# Reviewing a nanobody interface with a Sordariales Mss4-like protein

The site on this Mss4-like protein from Sordariales posed a mixed chemical problem. Its strands and loops set hydrophobic side chains among serines, acidic groups and exposed backbone, so a binder had to cover greasy surface without leaving buried polar atoms unpaired. Every structure and binding verdict here came from computation, not measurement.

Target sequence: MSAPYHGSCLCDGVRFTVSSGPMGITECYCGHCRKGSGGNSQIMAVFAGKDVTFESGQDRVATYTFTNTTSGKGKDKTFCKTCGAQLWTVPDAAKSSNLLLIRTSLLDEGLEMKPDNAIFTRTRPAWVPAIEGVENHEAAP

Starting nanobody: DVQLQASGGGSVQAGGSLRLSCVASQNIDAFYQIGWYRQVPGSQRERVALIIFGDIFTAGSVEGRFTISRDNAKNSIYLQMNNLKPEDSAVYYCRAVSRTEYWGQGTQVTVSS

Predicted structure:
């Protein structure tokens, strides 16, 4: 699968493209990701922020900063103000790197984006099987 | 491409300490995962401690004894190993991940009882 990648929110009011491939694809089971996605986990493709271009709707995005994290650092969740769809996350620890953790569900190409790793797997529901071939990282006991 | 240079291994008696270092040839801010694995001959490499998106993930067997840190100005990743045990003896490898993974050459840690 090759660039460019195409993303949009639920209402199509926000559209963006990504000019390079993802650095990795991470599935996160932490409480923030479960609540944020409304599912068991959140699957995020890691992109360089410099490669993301708004095609439309940049003025329709807003940011929610979440500070109750294991590291004590905040996380910025960017979403569409009209439909509520979460676009990406920027953890404070990664702001200097200009990384965007884009939800694969918003990418047209996202159906082919299998995670290569999973984090916070201690809070994976017991009835949810691990994805084969994925490196799992539990939180420390 | 990216080069990772691991150092700081050696021989130490049980209860002792070592500090491992890994220097990258480019800015470590470019990696979304960085950290340390270890391998005993005949076994698969196992996770020791990682930083992923700024969150730390430490193996239970070393929790409270090993601390991972980073110094972006020096392009370096560290592993402070305290209260070492014979079962900690292994080759320790640093790892950095962006679009692909990069491994250091390894540094041997030997803990005698």
């Amino acid at each position: 699968m090759s660039a460019p990648y195409h993303g949009s929110c639920l209402c199509d009011g926000v559209r963006f493209t990504v000019s390079s491939g993802p650095m990795g694809i991470t599935e996160c089971y932490c409480g923030h990701c479960r609540k944020g996605s409304g599912g068991n986990s959140q699957i995020m493709a890691v992109f360089a922020g410099k490669d993301v271009t708004f095609e439309s709707g940049q003025d329709r995005v807003a940011t929610y900063t979440f500070t109750n994290t294991t590291s004590g650092k905040g996380k910025d969740k960017t979403f569409c103000k009209t439909c509520g769809a979460q676009l990406w996350t920027v953890p404070d620890a990664a702001k200097s790197s200009n990384l965007l953790l884009i939800r694969t569900s918003l990418l047209d190409e996202g159906l082919e984006m299998k995670p290569d790793n999973a984090i916070f797997t201690r809070t994976r529901p017991a009835w949810v099987p691990a994805i084969e071939g994925v490196e799992n990282h539990e939180a420390a006991p | 491409d990216v080069q990772l240079q691991a150092s700081g291994g050696g021989s130490v008696q049980a209860g002792g300490s070592l500090r491992l270092s890994c220097v990258a040839s480019q800015n470590i801010d470019a990696f979304y995962q960085i950290g340390w694995y270890r391998q005993v001959p005949g076994s698969q490499r196992e996770r020791v401690a990682l930083i992923i998106f700024g969150d730390i993930f430490t193996a239970g067997s070393v929790e409270g004894r090993f601390t991972i840190s980073r110094d972006n100005a020096k392009n370096s990743i560290y592993l402070q190993m305290n209260n070492l045990k014979p079962e900690d003896s292994a080759v320790y490898y640093c790892r950095a991940v962006s679009r692909t993974e990069y491994w250091g050459q390894g540094t041997q840690v030997t803990v005698s009882s």

Numbering runs sequentially along each chain, without an antibody scheme. Initially, binder Tyr32 in CDR1 and Phe53 in CDR2 lay around target Val46, binder Phe57 in CDR2 covered target Ile119 and Phe120, and binder Arg99 in CDR3 reached target Ser20. In each round, a script changed the best design so far, called the template.

## Round 1: Asp55 to Tyr

When Asp55 to Tyr was introduced, the predicted verdict for binding was improvement. This CDR2 position kept its contact with target Phe120 and added target Pro91. An aromatic ring probably suited these nonpolar neighbours better than a carboxylate did. The variant became the template.

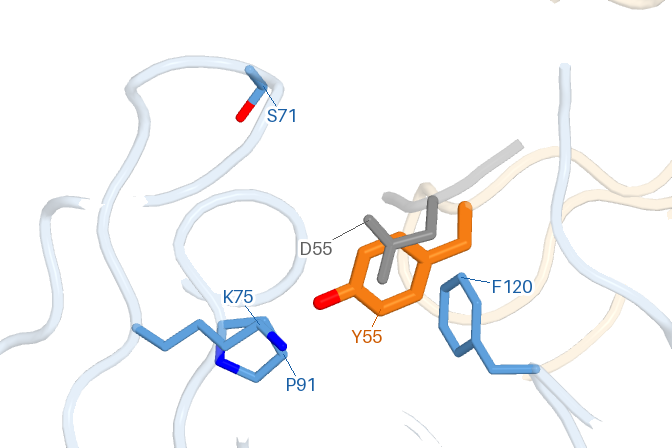
Asp55 to Tyr near target Pro91 and Phe120, with the old side chain gray, the new one orange and target residues blue. Here and below, any dashes link polar atoms that lie close in one sampled model; only those that persist from model to model count as bonds in the text.

## Round 2: Tyr55 to Arg, Ile56 to Thr, Val97 to Pro

With Tyr55 to Arg, Ile56 to Thr and Val97 to Pro in place, predicted binding was far worse, and the template stayed. The binder could not be placed reliably. Its Ile56 and Val97 had only grazed the target, so the lost ring at 55 or a proline distorting CDR3 offered plausible explanations.

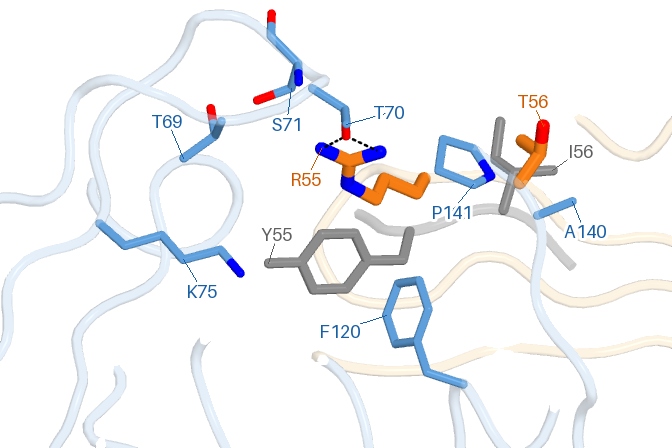
Tyr55 to Arg and Ile56 to Thr, with target Lys75, Phe120 and Ala140.

## Round 3: Asp29 to Leu, Ala30 to Asn, Gln33 to Met

Relative to the template, Asp29 to Leu, Ala30 to Asn and Gln33 to Met made a poorer predicted binder, which was dropped. These CDR1 positions had only marginal contacts before and after. However, the pose shifted, separating binder Tyr32 from its hydrogen-bond partner, target Asp116, and binder Tyr37 from target Glu135. New contacts at the target's C-terminus apparently did not compensate.

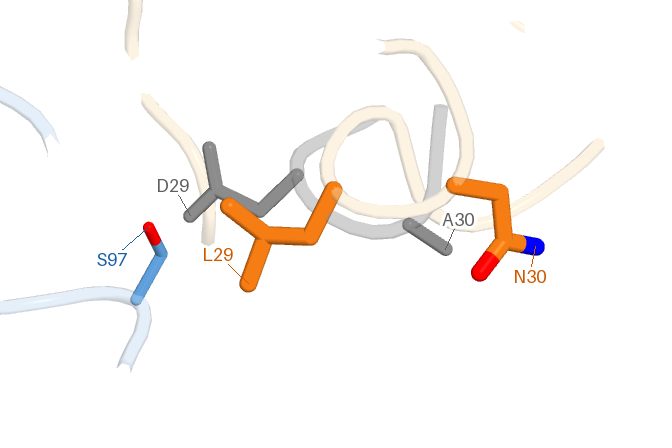
Asp29 to Leu and Ala30 to Asn, with target Ser97.

## Round 4: Gly54 to Ser, Ser98 to Val, Arg99 to Gln

The prediction was that Gly54 to Ser, Ser98 to Val and Arg99 to Gln left binding about unchanged. Binder position 99 lost its hydrogen bonds to the backbone of target Gly21 and Met23, while 54 and 98 stayed peripheral. New bonds from binder Tyr32 to target Thr26 and binder Tyr55 to target Lys75 may have offset this. The template was retained.

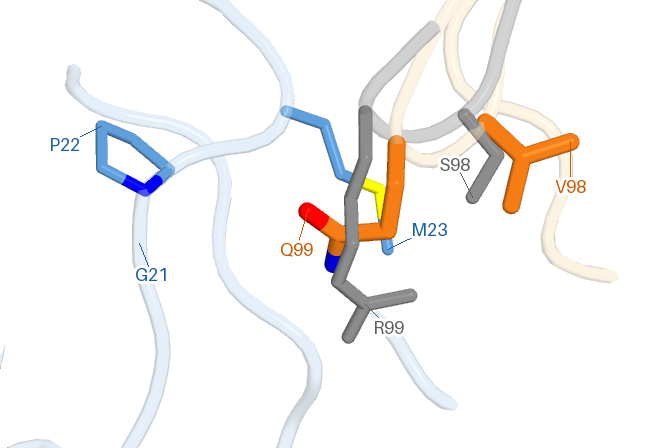
Arg99 to Gln and Ser98 to Val near target Gly21, Pro22 and Met23, with the old binder laid onto the new pose.

## Round 5: Tyr32 to Pro, Ile56 to Thr, Phe57 to Asp

Changed by Tyr32 to Pro, Ile56 to Thr and Phe57 to Asp, the binder was expected to bind far less strongly and was discarded. No dependable pose emerged. Binder Tyr32 had covered target Met23, Gly24 and Val46, and binder Phe57 the patch around target Ile119, so removing both rings probably stripped away much of the nonpolar contact.

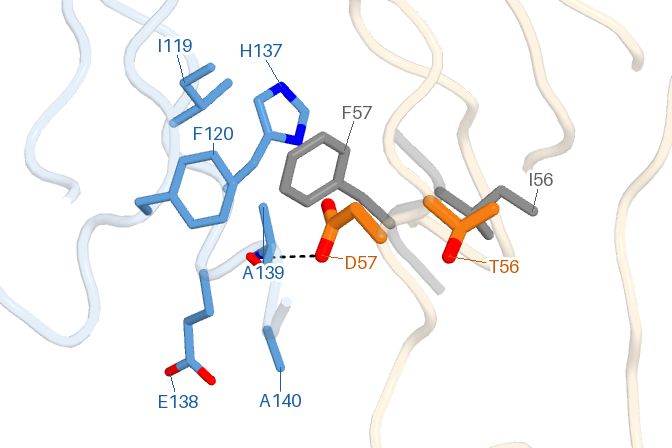
Phe57 to Asp and Ile56 to Thr, with target Ile119, Phe120 and His137.

## Round 6: Leu50 to Pro, Ile56 to Arg, Phe57 to Trp

When Leu50 to Pro, Ile56 to Arg and Phe57 to Trp entered CDR2, the computed verdict was impairment, and the template stood. Binder Trp57 still covered target Ile119 and Phe120 but traded His137 for Glu138, while binder Tyr55 came off target Phe120. The larger ring may have crowded its neighbour, or the proline may have disturbed the binder's strand.

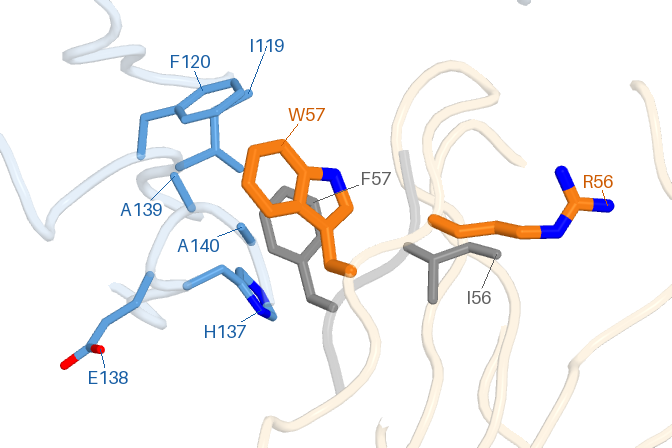
Phe57 to Trp and Ile56 to Arg, with target Phe120, His137 and Glu138.

## Round 7: Tyr32 to Phe, Leu50 to Ala, Ile52 to Lys

With Tyr32 to Phe, Leu50 to Ala and Ile52 to Lys in place, modelled binding was far worse. The variant had no trustworthy pose and was dropped. Phenylalanine lacked the hydroxyl for bonding to target Asp116 and Asn117, and lysine put a charge where isoleucine had rested against target His137. Either could have been costly.

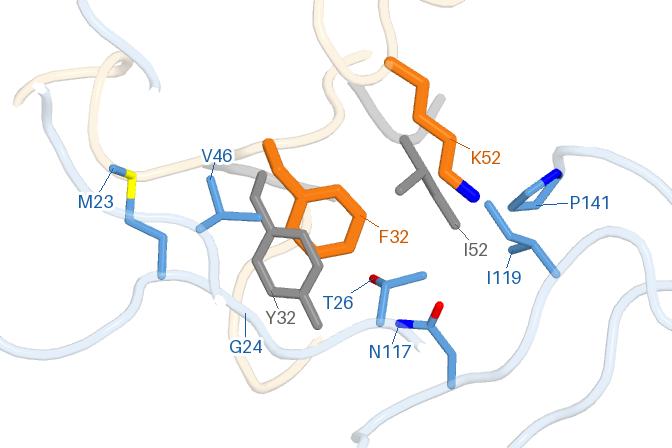
Tyr32 to Phe and Ile52 to Lys, with target Val46, Asn117 and Ile119.

## Round 8: Ala30 to Ile, Gly54 to Arg, Phe57 to Val

Relative to the template, Ala30 to Ile, Gly54 to Arg and Phe57 to Val made a far poorer predicted binder, which was not kept. In a shifted pose, binder Arg54 formed salt bridges with target Asp116 and Glu135, while binder Val57 met target Leu99. The charge pairs apparently could not replace the ring's fit against target Ile119 and Phe120.

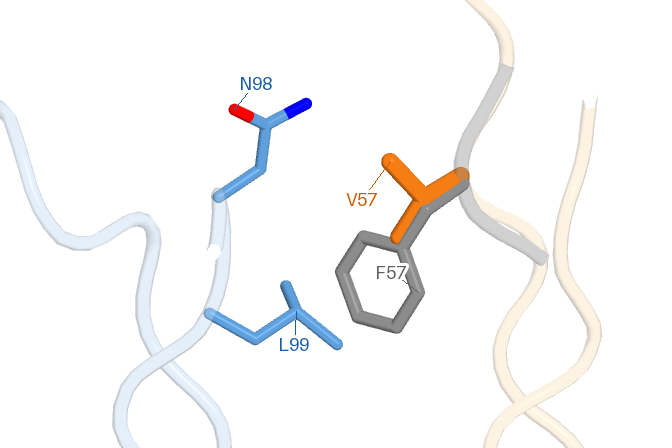
Phe57 to Val near target Asn98 and Leu99, with the old binder laid onto the new pose.

## Round 9: Tyr32 to Leu, Phe53 to Leu, Arg95 to Tyr

The prediction was that Tyr32 to Leu, Phe53 to Leu and Arg95 to Tyr weakened binding, so the template stayed. Binder Leu53 preserved the packing against target Thr26, Val46 and Leu101. Binder Leu32 lost target Met23 and the hydrogen bonds to Asp116 and Asn117, and binder position 95 lost its salt bridge to target Glu135. Those losses seemed the likelier cause.

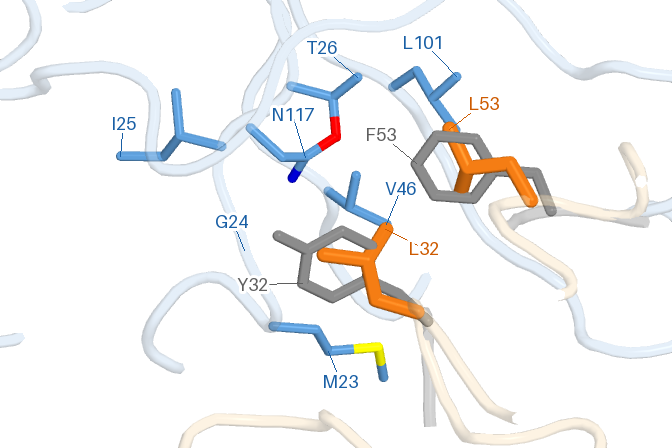
Tyr32 to Leu and Phe53 to Leu, with target Gly24, Val46 and Leu101.

## Round 10: Ala30 to Tyr, Ile52 to Val, Phe53 to Val

Changed by Ala30 to Tyr, Ile52 to Val and Phe53 to Val, the binder was expected to bind about as strongly, and the template remained. Binder Val53 kept target Leu101 but no longer reached Thr26 or Val46. Perhaps in compensation, binder Tyr30 settled against target Met23, Ala48 and Lys50, and binder Val52 added target Ile119.

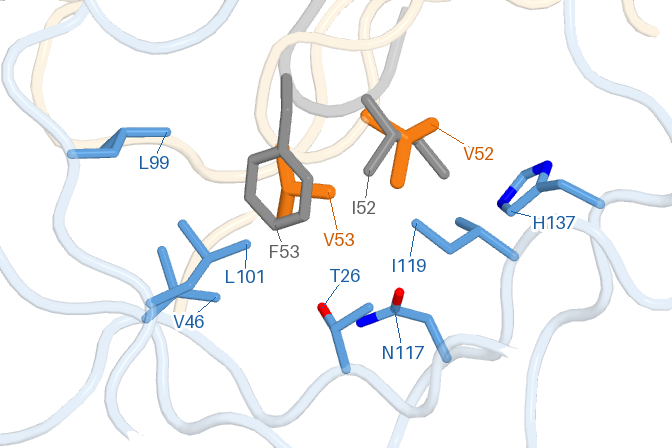
Phe53 to Val and Ile52 to Val, with target Val46, Leu101 and Ile119.

## Round 11: Phe57 to Ser

When Phe57 to Ser was introduced alone, the predicted verdict was severe impairment, and the change was rejected. No reliable pose remained. A small polar side chain presumably could not cover target Ile119, Phe120, His137 and Ala139, which supported the suspicion from rounds 5 and 8 that this ring was an anchor.

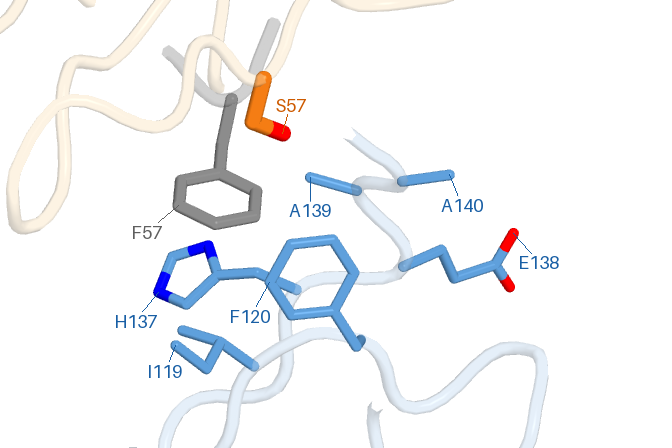
Phe57 to Ser, with target Ile119, Phe120, His137 and Ala139.

## Round 12: Tyr32 to Ser, Phe57 to His, Arg99 to Tyr

With Tyr32 to Ser, Phe57 to His and Arg99 to Tyr in place, computed binding was far worse, and the template held. Serine was probably too short to reach from target Val46 to Asp116, and histidine was more polar than the ring it replaced. With the pose uncertain, binder Tyr99 could not be judged separately.

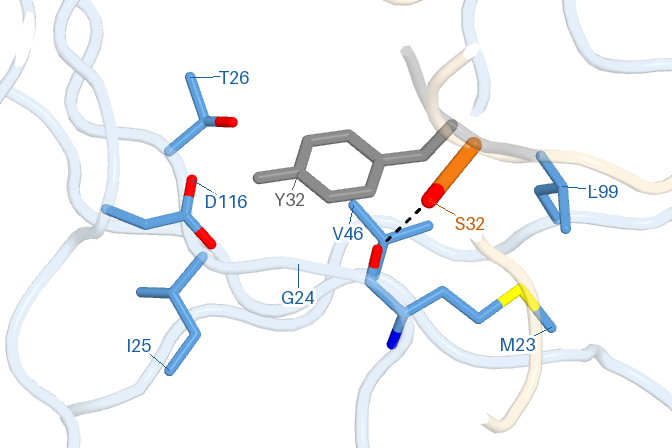
Tyr32 to Ser, with target Met23, Val46 and Asp116.

## Round 13: Phe53 to Leu, Arg99 to Tyr, Glu101 to Asp

Relative to the template, Phe53 to Leu, Arg99 to Tyr and Glu101 to Asp made a better predicted binder, and all were carried forward. Binder Leu53 kept the same partners, and binder Asp101 made no lasting contact. Binder Tyr99 exchanged backbone hydrogen bonds for a bond to target Ser20 and packing against Pro22 and Met23. That ring plausibly helped, as might a new salt bridge from the binder's framework Arg47 to target Glu135.

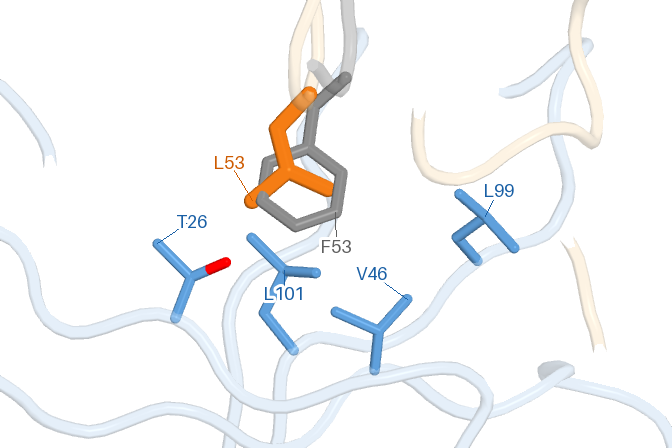
Phe53 to Leu, with target Thr26, Val46 and Leu101.

## Round 14: Tyr32 to Asn, Leu53 to Pro, Ile56 to Leu

The prediction was that Tyr32 to Asn, Leu53 to Pro and Ile56 to Leu greatly weakened binding. The variant lacked a credible pose and was set aside. Binder Tyr32 and Leu53 had both leaned on target Val46, so replacing them together probably uncovered that patch, and proline may also have bent CDR2.

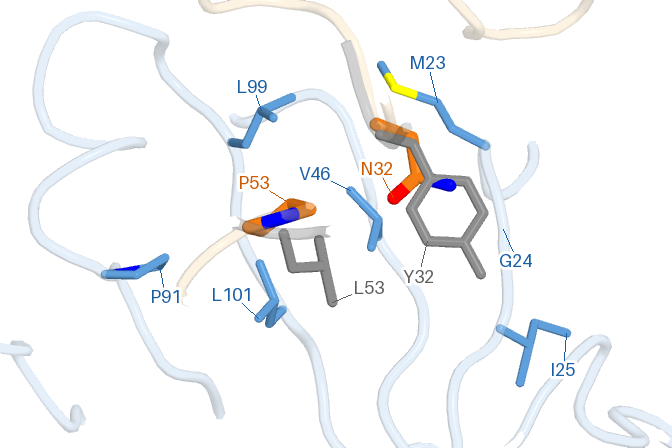
Tyr32 to Asn and Leu53 to Pro, with target Met23, Val46 and Leu101.

## Round 15: Ala30 to Asn, Leu50 to Lys, Ser98 to Gly

Changed by Ala30 to Asn, Leu50 to Lys and Ser98 to Gly, the binder was expected to bind more strongly and became the template. Where leucine had only brushed target His137, binder Lys50 formed a salt bridge with target Glu135. Binder Asn30 and Gly98 stayed marginal, but binder Asn27 and Tyr32 gained bonds to the backbone of target Ser96 and Ile25, respectively. The charge pair was a likely contributor, though never tested alone.

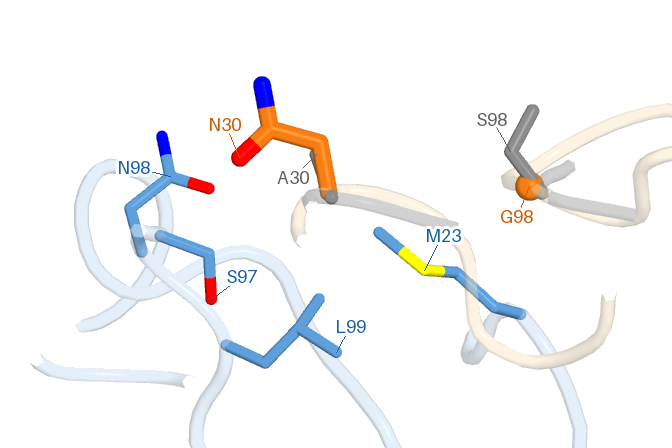
Ala30 to Asn and Ser98 to Gly, with target Met23, Ser97 and Asn98.

## Round 16: Asn27 to Lys, Tyr32 to Asp, Ile52 to Asp

When Asn27 to Lys, Tyr32 to Asp and Ile52 to Asp were introduced, the computed verdict was severe impairment, and the template stayed. No pose could be trusted. Carboxylates replaced side chains that had lain against target Val46 and His137, where burying charge would probably be costly, and binder Asp32 may have repelled target Asp116.

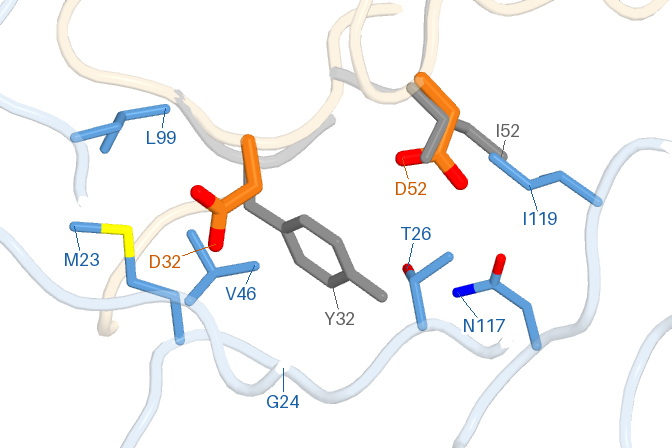
Tyr32 to Asp and Ile52 to Asp near target Val46, Asn117 and Ile119, with the variant laid onto the earlier design's pose.

## Round 17: Asp29 to Leu, Ile34 to Val, Lys50 to Leu

With Asp29 to Leu, Ile34 to Val and Lys50 to Leu in place, predicted binding was far worse, and none was kept. Binder Leu29 touched target Ser96 but lost the hydrogen bonds to Ser96 and Ser97, while binder Leu50 gave up the salt bridge to target Glu135. Binder position 34 stayed outside the interface, so the lost polar pairings seemed the likelier explanation.

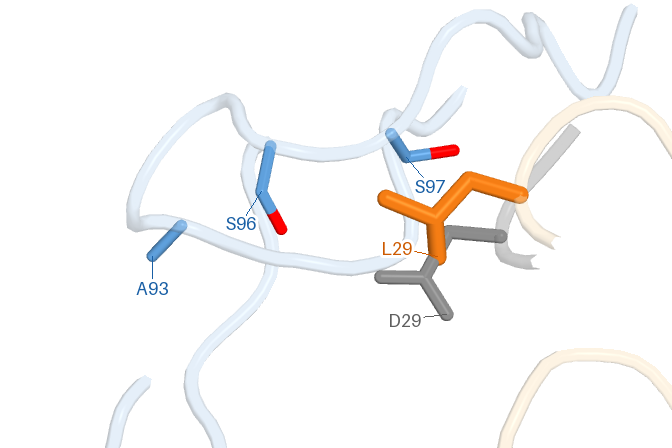
Asp29 to Leu, with target Ala93, Ser96 and Ser97.

## Round 18: Tyr99 to Asn

Relative to the template, Tyr99 to Asn made a poorer predicted binder and was rejected. The tyrosine had lain along target Ser20 through Met23, hydrogen-bonding to target Ser20, Asp51 and the Ala48 backbone. Asparagine merely skimmed target Met23, suggesting that a polar group needed the ring's reach and surface to engage this loop fully.

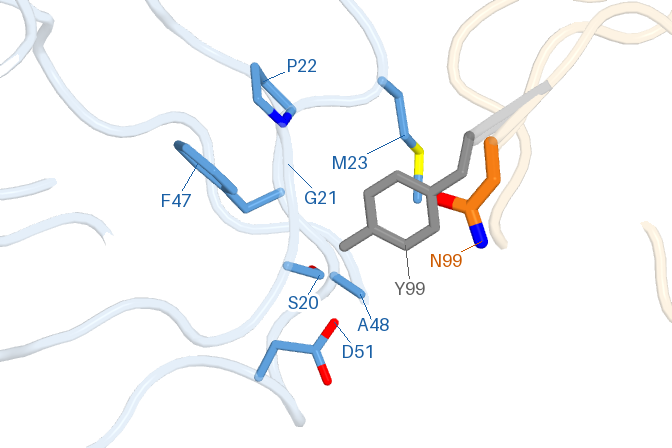
Tyr99 to Asn, with target Ser20, Pro22, Met23 and Asp51.

## The resulting design

The best design was the template from round 15. It carried Ala30 to Asn, Leu50 to Lys, Phe53 to Leu, Asp55 to Tyr, Ser98 to Gly, Arg99 to Tyr and Glu101 to Asp. It was predicted to bind far better than the starting nanobody, with moderate confidence in the modelled interface.

Final sequence: DVQLQASGGGSVQAGGSLRLSCVASQNIDNFYQIGWYRQVPGSQRERVAKIILGYIFTAGSVEGRFTISRDNAKNSIYLQMNNLKPEDSAVYYCRAVGYTDYWGQGTQVTVSS

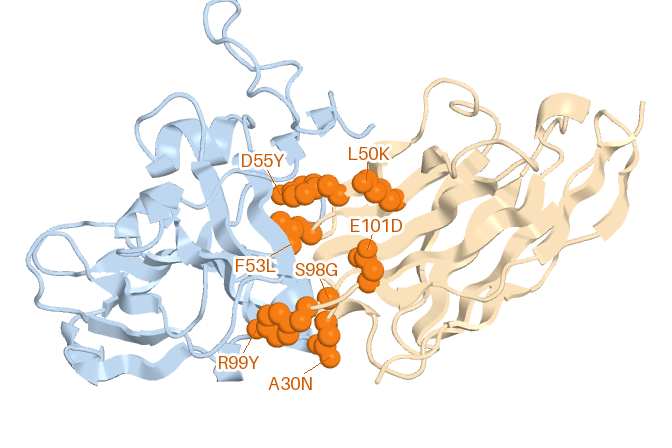
The whole final complex, with the target pale blue, the binder pale orange and side chains that differ from the start as orange spheres.

## What the predictions favored

The predictions favored aromatic side chains on the target's nonpolar patches. Single changes supported binder Phe57 over target Ile119 and Phe120, binder Tyr55 beside target Phe120, and binder Tyr99 along the target's Ser20 loop. Binder Tyr32 combined packing around target Val46 with hydrogen bonds to Asp116 and Asn117. Every variant replacing it fared worse, although each carried other changes.

Around these rings, aliphatic side chains sufficed at binder positions 52 and 53, facing target His137 and Leu101. Matched polar groups appeared useful nearby: binder Lys50 and Arg47 against target Glu135, and binder Asn27 and Asp29 against the target's Ser96 loop.

The predictions argued against replacing binder Phe57 or Tyr32, putting a charge at 52, placing leucine at 29, or introducing proline into the binding loops. Most of these warnings came from combined changes, and the firmest was against a small polar side chain at 57.